Minibinder design against glycine cleavage system H protein

The site on this Pezizomycotina glycine cleavage system H protein posed a mixed chemical problem. Two valines and a tyrosine offered surface to bury, but they lay among acidic side chains, which are costly to strip of water. Every structure and binding effect described here was a computational prediction, and nothing was measured experimentally.

Target sequence: MSLAALTRPLASRMLCQRLPVTVAARRSIPAFPRGTTIRSFSRSSQFEVKKYTESHEWVELDGNVATIGITEYAAKSLGDVVYVELPTADLEVAAGEPVGAVESVKSASDVLSPVSGKVIDGNAVLGDKPKTINESPEGEGWIAKIEVNDPSEVEGLMDQKAYLESVEDH

Starting minibinder, 86 residues: QSYREVIIEIYERIMGRPESRLREWLEEAEREGGELSDDEFVDLLMRNLGEREAKRLIAYLEYYRDEGFDPEALQRMIDAIEARLQ

Structure prediction before any mutation:
Amino acid sequence: MSLAALTRPLASRMLCQRLPVTVAARRSIPAFPRGTTIRSFSRSSQFEVKKYTESHEWVELDGNVATIGITEYAAKSLGDVVYVELPTADLEVAAGEPVGAVESVKSASDVLSPVSGKVIDGNAVLGDKPKTINESPEGEGWIAKIEVNDPSEVEGLMDQKAYLESVEDH
Amino acid sequence: QSYREVIIEIYERIMGRPESRLREWLEEAEREGGELSDDEFVDLLMRNLGEREAKRLIAYLEYYRDEGFDPEALQRMIDAIEARLQ
């Protein structure tokens, strides 16, 4: 029996279940607009802008700060992660340049930045617990935070539906 | 597969070469003096292994040790590598 069975019950599942209810309990219930209404509340939903690359990175933008990691598909393809090379603070990267690396017993893969900017943080948890990437690749297993040069750079990336279709064809 | 062969395979993966000079050095040393001690083996590993590469190697060895692959031998090798990083 695995550590995943022991660690599953409470933390991440409960958090996922709570987010929609909390947002829905906000007092502006009556008239969410329809059609092109994304503009009317998209400013408050910037933490929901998750975009994907063809090289299997995700990015989530919060103001000028992008959080990045590898997708669940990539983490499953890698297998058990044993080492993560975190980026150096203040590293400047262009979109498509390596910001770190993830290594498993099976293979290793560079993590390419989806955006251009400056690295402001690396997930230090991965130094001690690299399997966090396997357990929560698109959540707690984030790898780097980048202060982006131009937040609109993410608009050209895939949304989740397009990404899932791109990996499903294999 | 011996613990040394596992270490050699990890070393070659980290150094980015399928046939590193490590195997060449091992063959030369063993031809001249017979089977190396663990200390002599680690000395050869550390010849070109920088601090970052050594920490990567240790992480792999800790994984295999925790999976039950020759854990006493792997712990000795981890300790020997760490001693040389100080």

The binder initially docked mainly through helix 4. Its Arg52 and Arg56 formed salt bridges with target Glu85 and Glu103, respectively, and Arg56 and Ala59 rested against target Tyr83. Binder Tyr60 and Tyr63 covered target Val82 and hydrogen-bonded to nearby acids. From helix 1, Arg13 reached the backbone of target Ser104 and Val105. Each variant was made from, and compared with, the best design so far, called the baseline.

1. Ala59 to Gly seemed to enhance predicted affinity. Removing the methyl group gave up packing against target Tyr83 and left only a graze with Val82. The binder shifted, however, and its Tyr60 gained packing against target Glu103 and Val105, so the smaller residue probably let helix 4 seat better. This became the baseline.

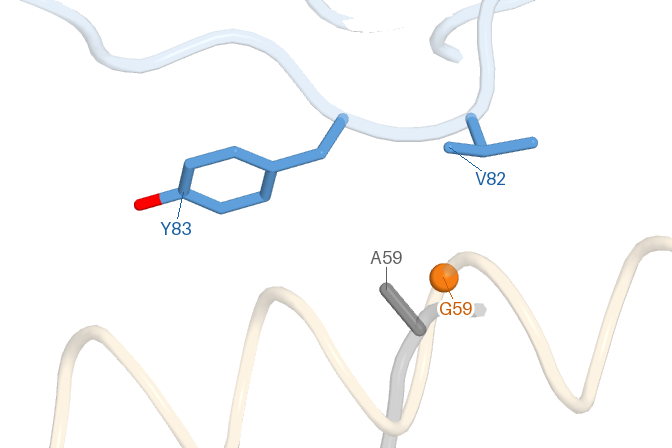
Ala59 to Gly, with the old side chain gray, the new residue orange, and target Val82 and Tyr83 blue. Only one of the repeated predictions is pictured each time, with dashes for its possible hydrogen bonds; the discussion ignores those that don't recur across predictions.

2. According to the structural model, Tyr60 to Val, Glu67 to Gln and Met77 to Phe together greatly decreased binding. No reliable pose emerged. Neither Glu67 nor Met77, on helix 5, had held a steady target contact, making the lost Tyr60 ring the likeliest cause, though it was not isolated.

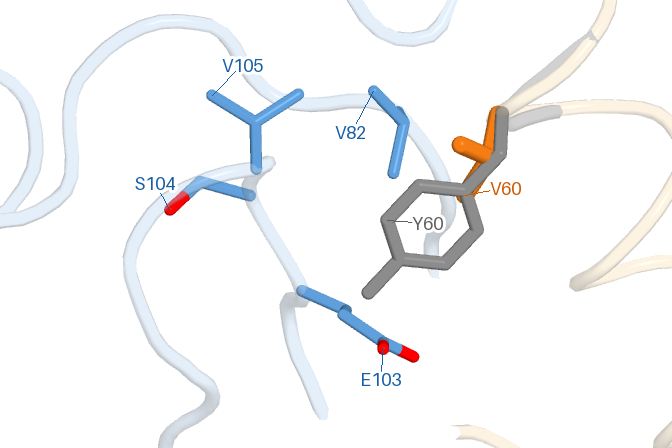
Tyr60 to Val, overlaid on the earlier pose, with target Val82, Glu103 and Val105.

3. With Glu62 to Lys, the binder was predicted to hold the target more tightly. The glutamate, on helix 4, had no steady partner, while the lysine just reached target Asp128. So light a contact suggested a general electrostatic gain from swapping negative for positive charge near an acidic surface. The edit was kept.

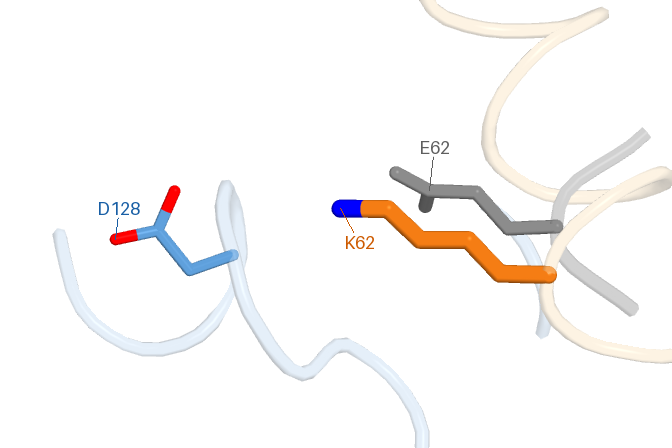
Glu62 to Lys beside target Asp128.

4. The expected effect on affinity of Arg56 to Asp, Tyr60 to Arg and Tyr63 to Met was severely detrimental. The complex could not be modelled with confidence. Two interface rings disappeared, and an acid replaced the salt-bridge partner of target Glu103, any of which could have contributed.

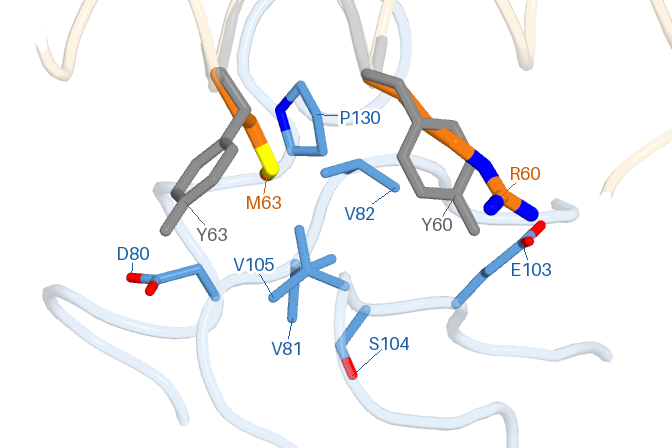
Tyr60 to Arg and Tyr63 to Met, overlaid on the earlier pose, with target Asp80, Val82, Glu103 and Val105.

5. The computed affinity conferred by Tyr63 to Trp roughly equalled that of the baseline. The indole preserved the hydrogen bond to target Asp80 and the packing against Asp80, Val82 and Val105. The pose shifted, bringing binder Glu67 near the like charge of Asp80. The baseline kept its tyrosine.

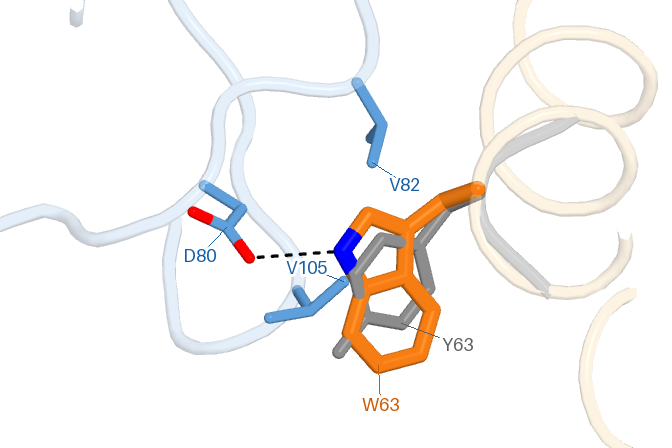
Tyr63 to Trp with target Asp80, Val82 and Val105, the old binder overlaid on the new pose.

6. Arg52 to Phe seemed to diminish modelled affinity. Arginine had both packed against target Glu85 and paired with its charge, whereas the ring only brushed Tyr83 in a shifted pose. The lost pairing, an awkward fit for the ring, or both could have been responsible.

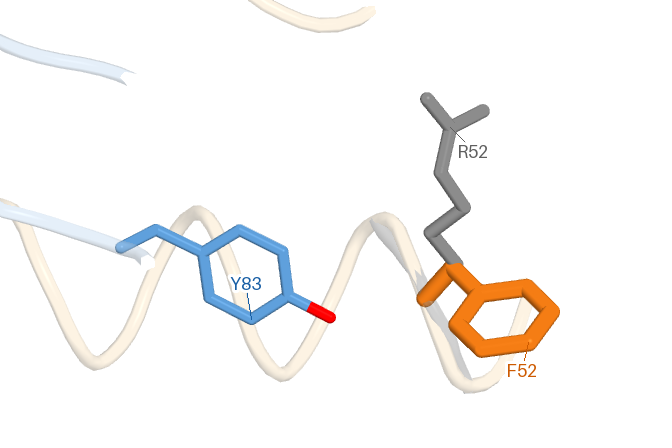
Arg52 to Phe with target Tyr83, the old binder overlaid on the new pose.

7. In the structural model, binder Arg13 to His left binding essentially unaffected. The hydrogen bond to the target's Val105 backbone disappeared, the pose moved, and histidine lay against target Met14 and Leu15. Either that bond mattered little or the new packing compensated. The edit was not kept.

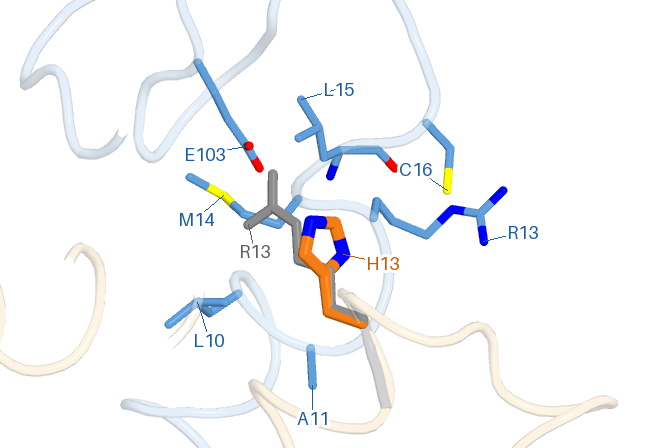
Binder Arg13 to His with target Met14, Leu15 and Glu103, the old binder overlaid on the new pose.

8. With Arg56 to Ile, Lys62 to Arg and Tyr63 to Ser, predicted binding was far looser. Arg62 gained a hydrogen bond to the target's Asp128 backbone, and Ser63 retained one to Asp80. But the salt bridge to target Glu103 and the ring's packing were gone. As the binder shifted, its Arg13 lost the backbone bond, Tyr60 stopped packing against Glu103, and Glu67 approached target Asp80. No single edit could be blamed.

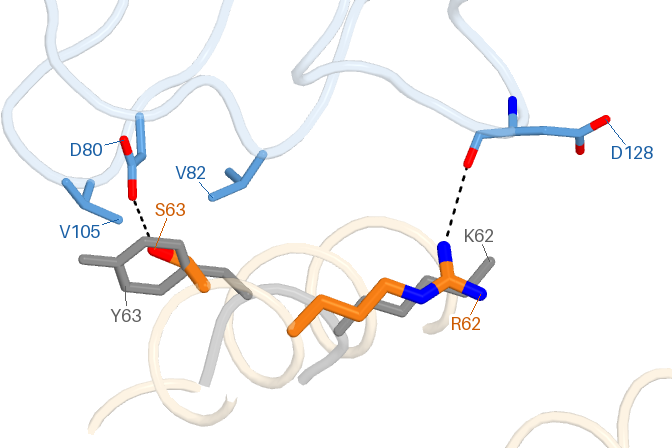
Tyr63 to Ser and Lys62 to Arg with target Asp80, Val82, Val105 and Asp128.

9. The predicted effect of Tyr60 to Thr on affinity was detrimental. Tyrosine had covered target Val82, Glu103 and Val105 and hydrogen-bonded to Glu103, while threonine scarcely reached Val82. A new salt bridge from binder Arg13 to Glu103 apparently could not make up the difference.

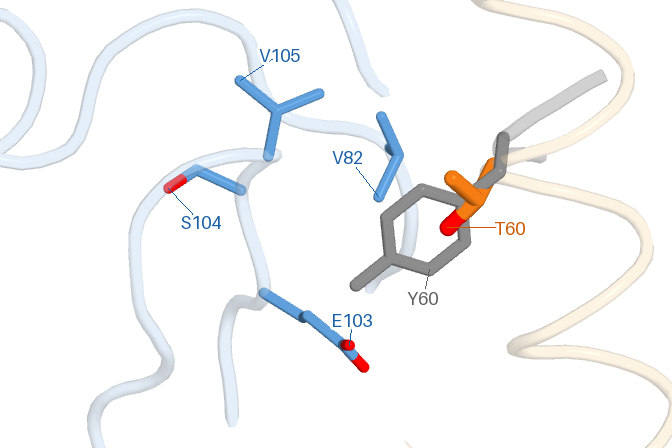
Tyr60 to Thr with target Val82, Glu103, Ser104 and Val105.

10. The modelled affinity conferred by Tyr63 to Ile trailed the baseline's by a wide margin. Isoleucine still touched target Asp80 but lost the hydrogen bond and both valines, although the shifted pose let binder Lys62 bond to the target's Asp128 backbone. Hydrophobicity without a ring's reach appeared insufficient.

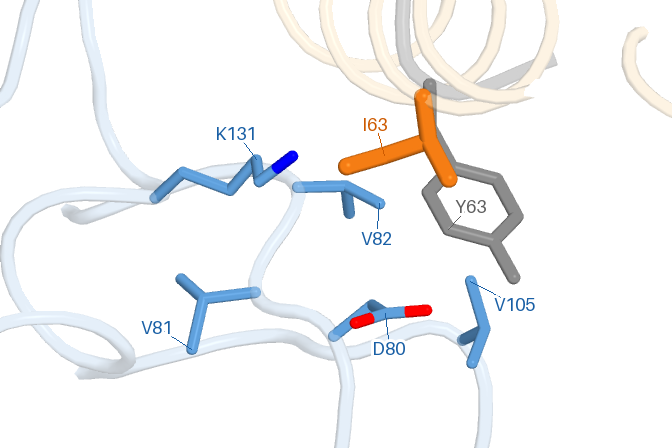
Tyr63 to Ile with target Asp80, Val82 and Val105.

11. Gly59 to Tyr seemed to diminish predicted affinity drastically. Glycine had lightly touched target Val82, and with tyrosine no dependable pose was found. Given the earlier gain from removing a methyl group, the helix probably passed too close to the target here to accommodate a ring.

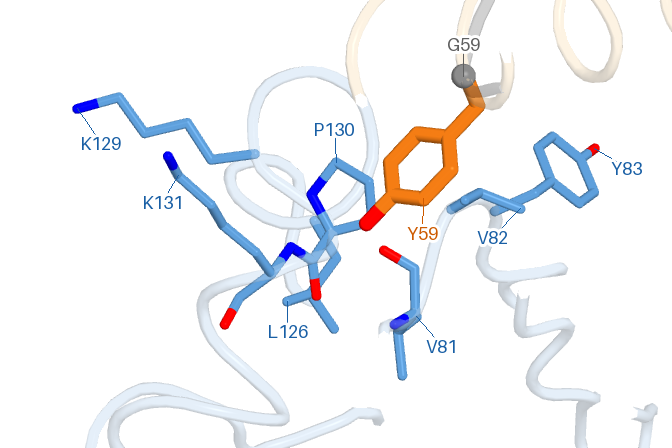
Gly59 to Tyr, overlaid on the earlier pose, with target Val82, Tyr83 and Pro130.

12. According to the model, Arg52 to Leu left binding about the same. Like phenylalanine, leucine lost target Glu85 and only grazed Tyr83 in a shifted pose. The salt bridge therefore looked dispensable, though the contacts did not explain why leucine fared better than the ring. Arginine stayed in the baseline.

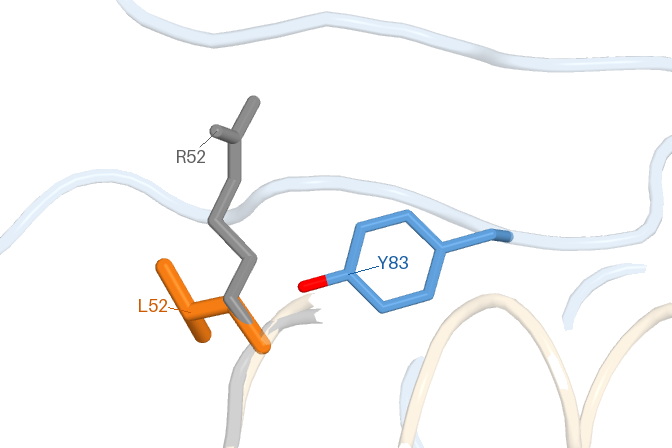
Arg52 to Leu with target Tyr83, the old binder overlaid on the new pose.

13. Carrying Arg13 to Val, Arg52 to Ser and Tyr63 to Phe, the binder was expected to bind more loosely. It adopted a different pose, with Val13 and Ser52 just brushing target Leu10 and Tyr83. Phe63 preserved the ring's packing but had no donor for target Asp80. Each edit removed a polar interaction, so their shares could not be separated.

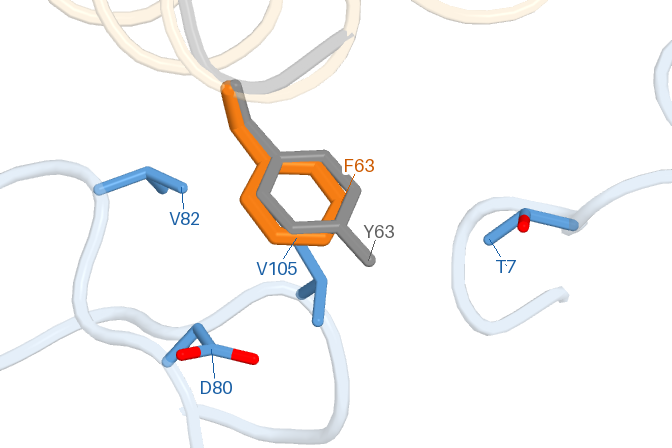
Tyr63 to Phe with target Asp80, Val82 and Val105, the old binder overlaid on the new pose.

14. The computed effect of Tyr60 to Arg on affinity was unfavorable. Arginine retained contact with target Val82, formed a salt bridge with Glu103 and bonded to the backbone of Ser104 and Val105. It lacked tyrosine's packing against Glu103 and Val105, however, suggesting that coverage mattered more here than extra polar bonds, which must compete with water.

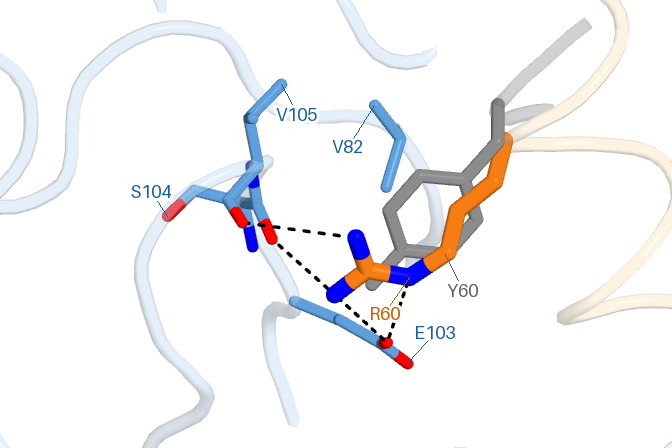
Tyr60 to Arg with target Val82, Glu103, Ser104 and Val105.

15. The predicted affinity conferred by Tyr63 to Trp, Tyr64 to Arg and Glu67 to Gln exceeded that of the baseline. Tryptophan kept tyrosine's contacts with target Asp80, Val82 and Val105, while binder positions 64 and 67 had no steady partners before or after. Since tryptophan alone had been neutral, the gain plausibly involved making helix 4 more positive, including removing the acid that had approached Asp80 in variant 5. All three edits were carried forward.

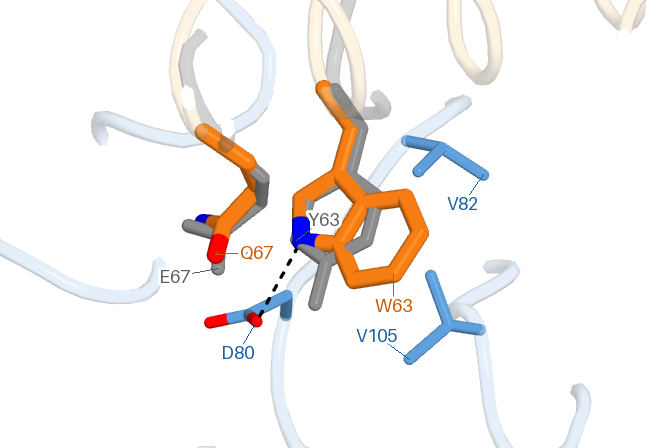
Tyr63 to Trp and Glu67 to Gln with target Asp80, Val82 and Val105.

16. Arg13 to Gln, Tyr60 to Ile and Trp63 to Lys together seemed to diminish computed affinity sharply. The binder could no longer be placed reliably. Losing both rings over target Val82 and Val105 was a likely cause, consistent with the single edits at those positions.

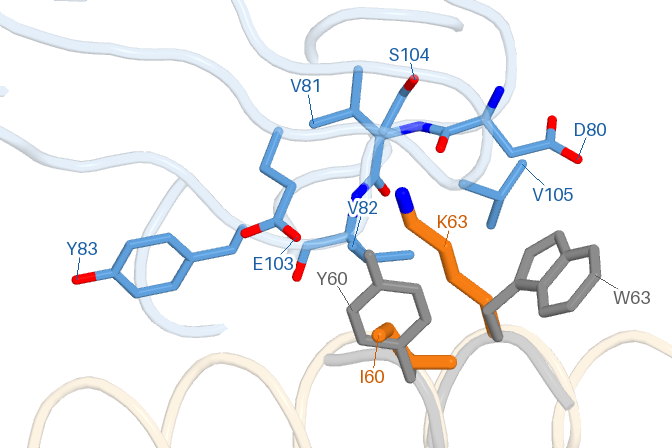
Tyr60 to Ile and Trp63 to Lys, overlaid on the earlier pose, with target Asp80, Val82, Glu103 and Val105.

17. According to the structural model, Arg56 to His greatly decreased binding. Histidine still lay against target Tyr83 and also packed against Glu103, but a hydrogen bond replaced the salt bridge. The pose shifted, and binder Tyr60 lost both its bond and its packing with Glu103. The long, charged arginine probably helped hold that cluster together.

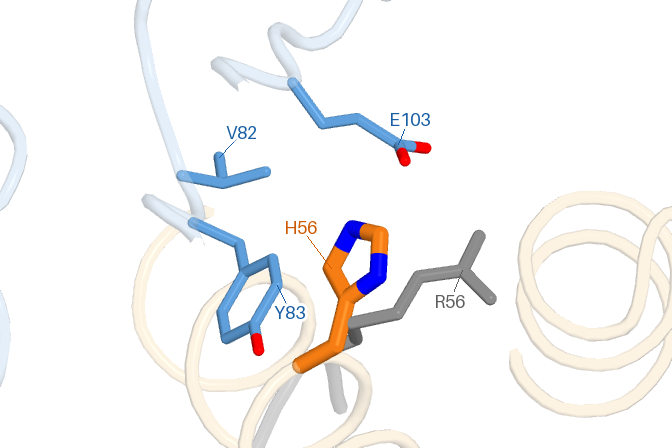
Arg56 to His with target Val82, Tyr83 and Glu103.

18. With Arg52 to Tyr, the binder was predicted to hold the target far more loosely. Packing against target Tyr83 survived, but the Glu85 salt bridge did not. Leucine had lost that bridge without penalty, so an aromatic ring may simply have suited this position poorly. The contacts did not explain the size of the drop.

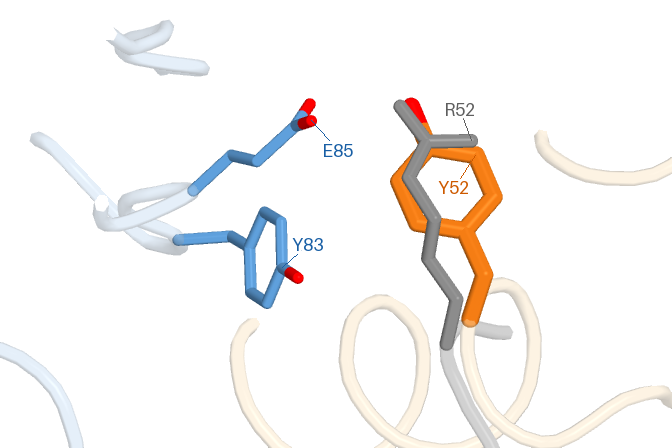
Arg52 to Tyr with target Tyr83 and Glu85.

The best design overall was variant 15: QSYREVIIEIYERIMGRPESRLREWLEEAEREGGELSDDEFVDLLMRNLGEREAKRLIGYLKWRRDQGFDPEALQRMIDAIEARLQ

It carried Ala59 to Gly, Glu62 to Lys, Tyr63 to Trp, Tyr64 to Arg and Glu67 to Gln, and was predicted to bind far better than the starting design. In its confidently modelled interface, the central contacts were joined by binder Lys55 against target Tyr83, Lys62 bonded to the target's Asp128 backbone, and Asp66 paired with target Lys131.

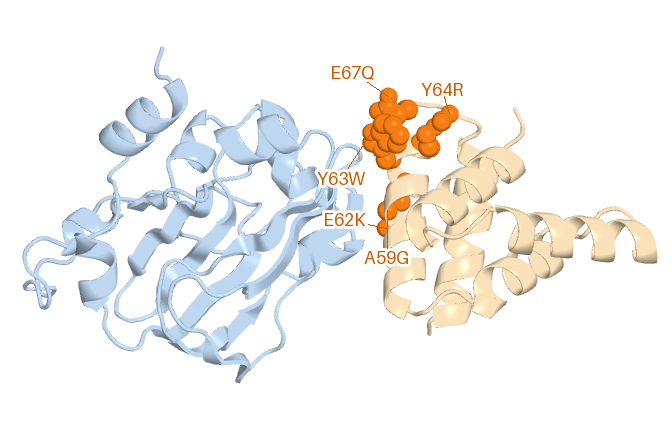
The final complex, with the target pale blue, the binder pale orange, and side chains that differ from the start as orange spheres.

For this target, the predictions favored an interface carried by binder positions 56, 60 and 63. That meant arginine at 56 to pair with target Glu103, tyrosine at 60 to bond to the same acid and cover Val82 and Val105, and tyrosine or tryptophan at 63 to cover those valines while bonding to Asp80. They also favored glycine at 59, lysine at 62 and, less certainly, a more positive charge around 64 and 67. Binder position 13 tolerated histidine, and 52 accepted arginine or leucine. The changes to avoid were bulk at 59, aromatic rings at 52, loss of the arginine at 56, and nonaromatic replacements at 60 or 63, even ones that offered extra polar bonds.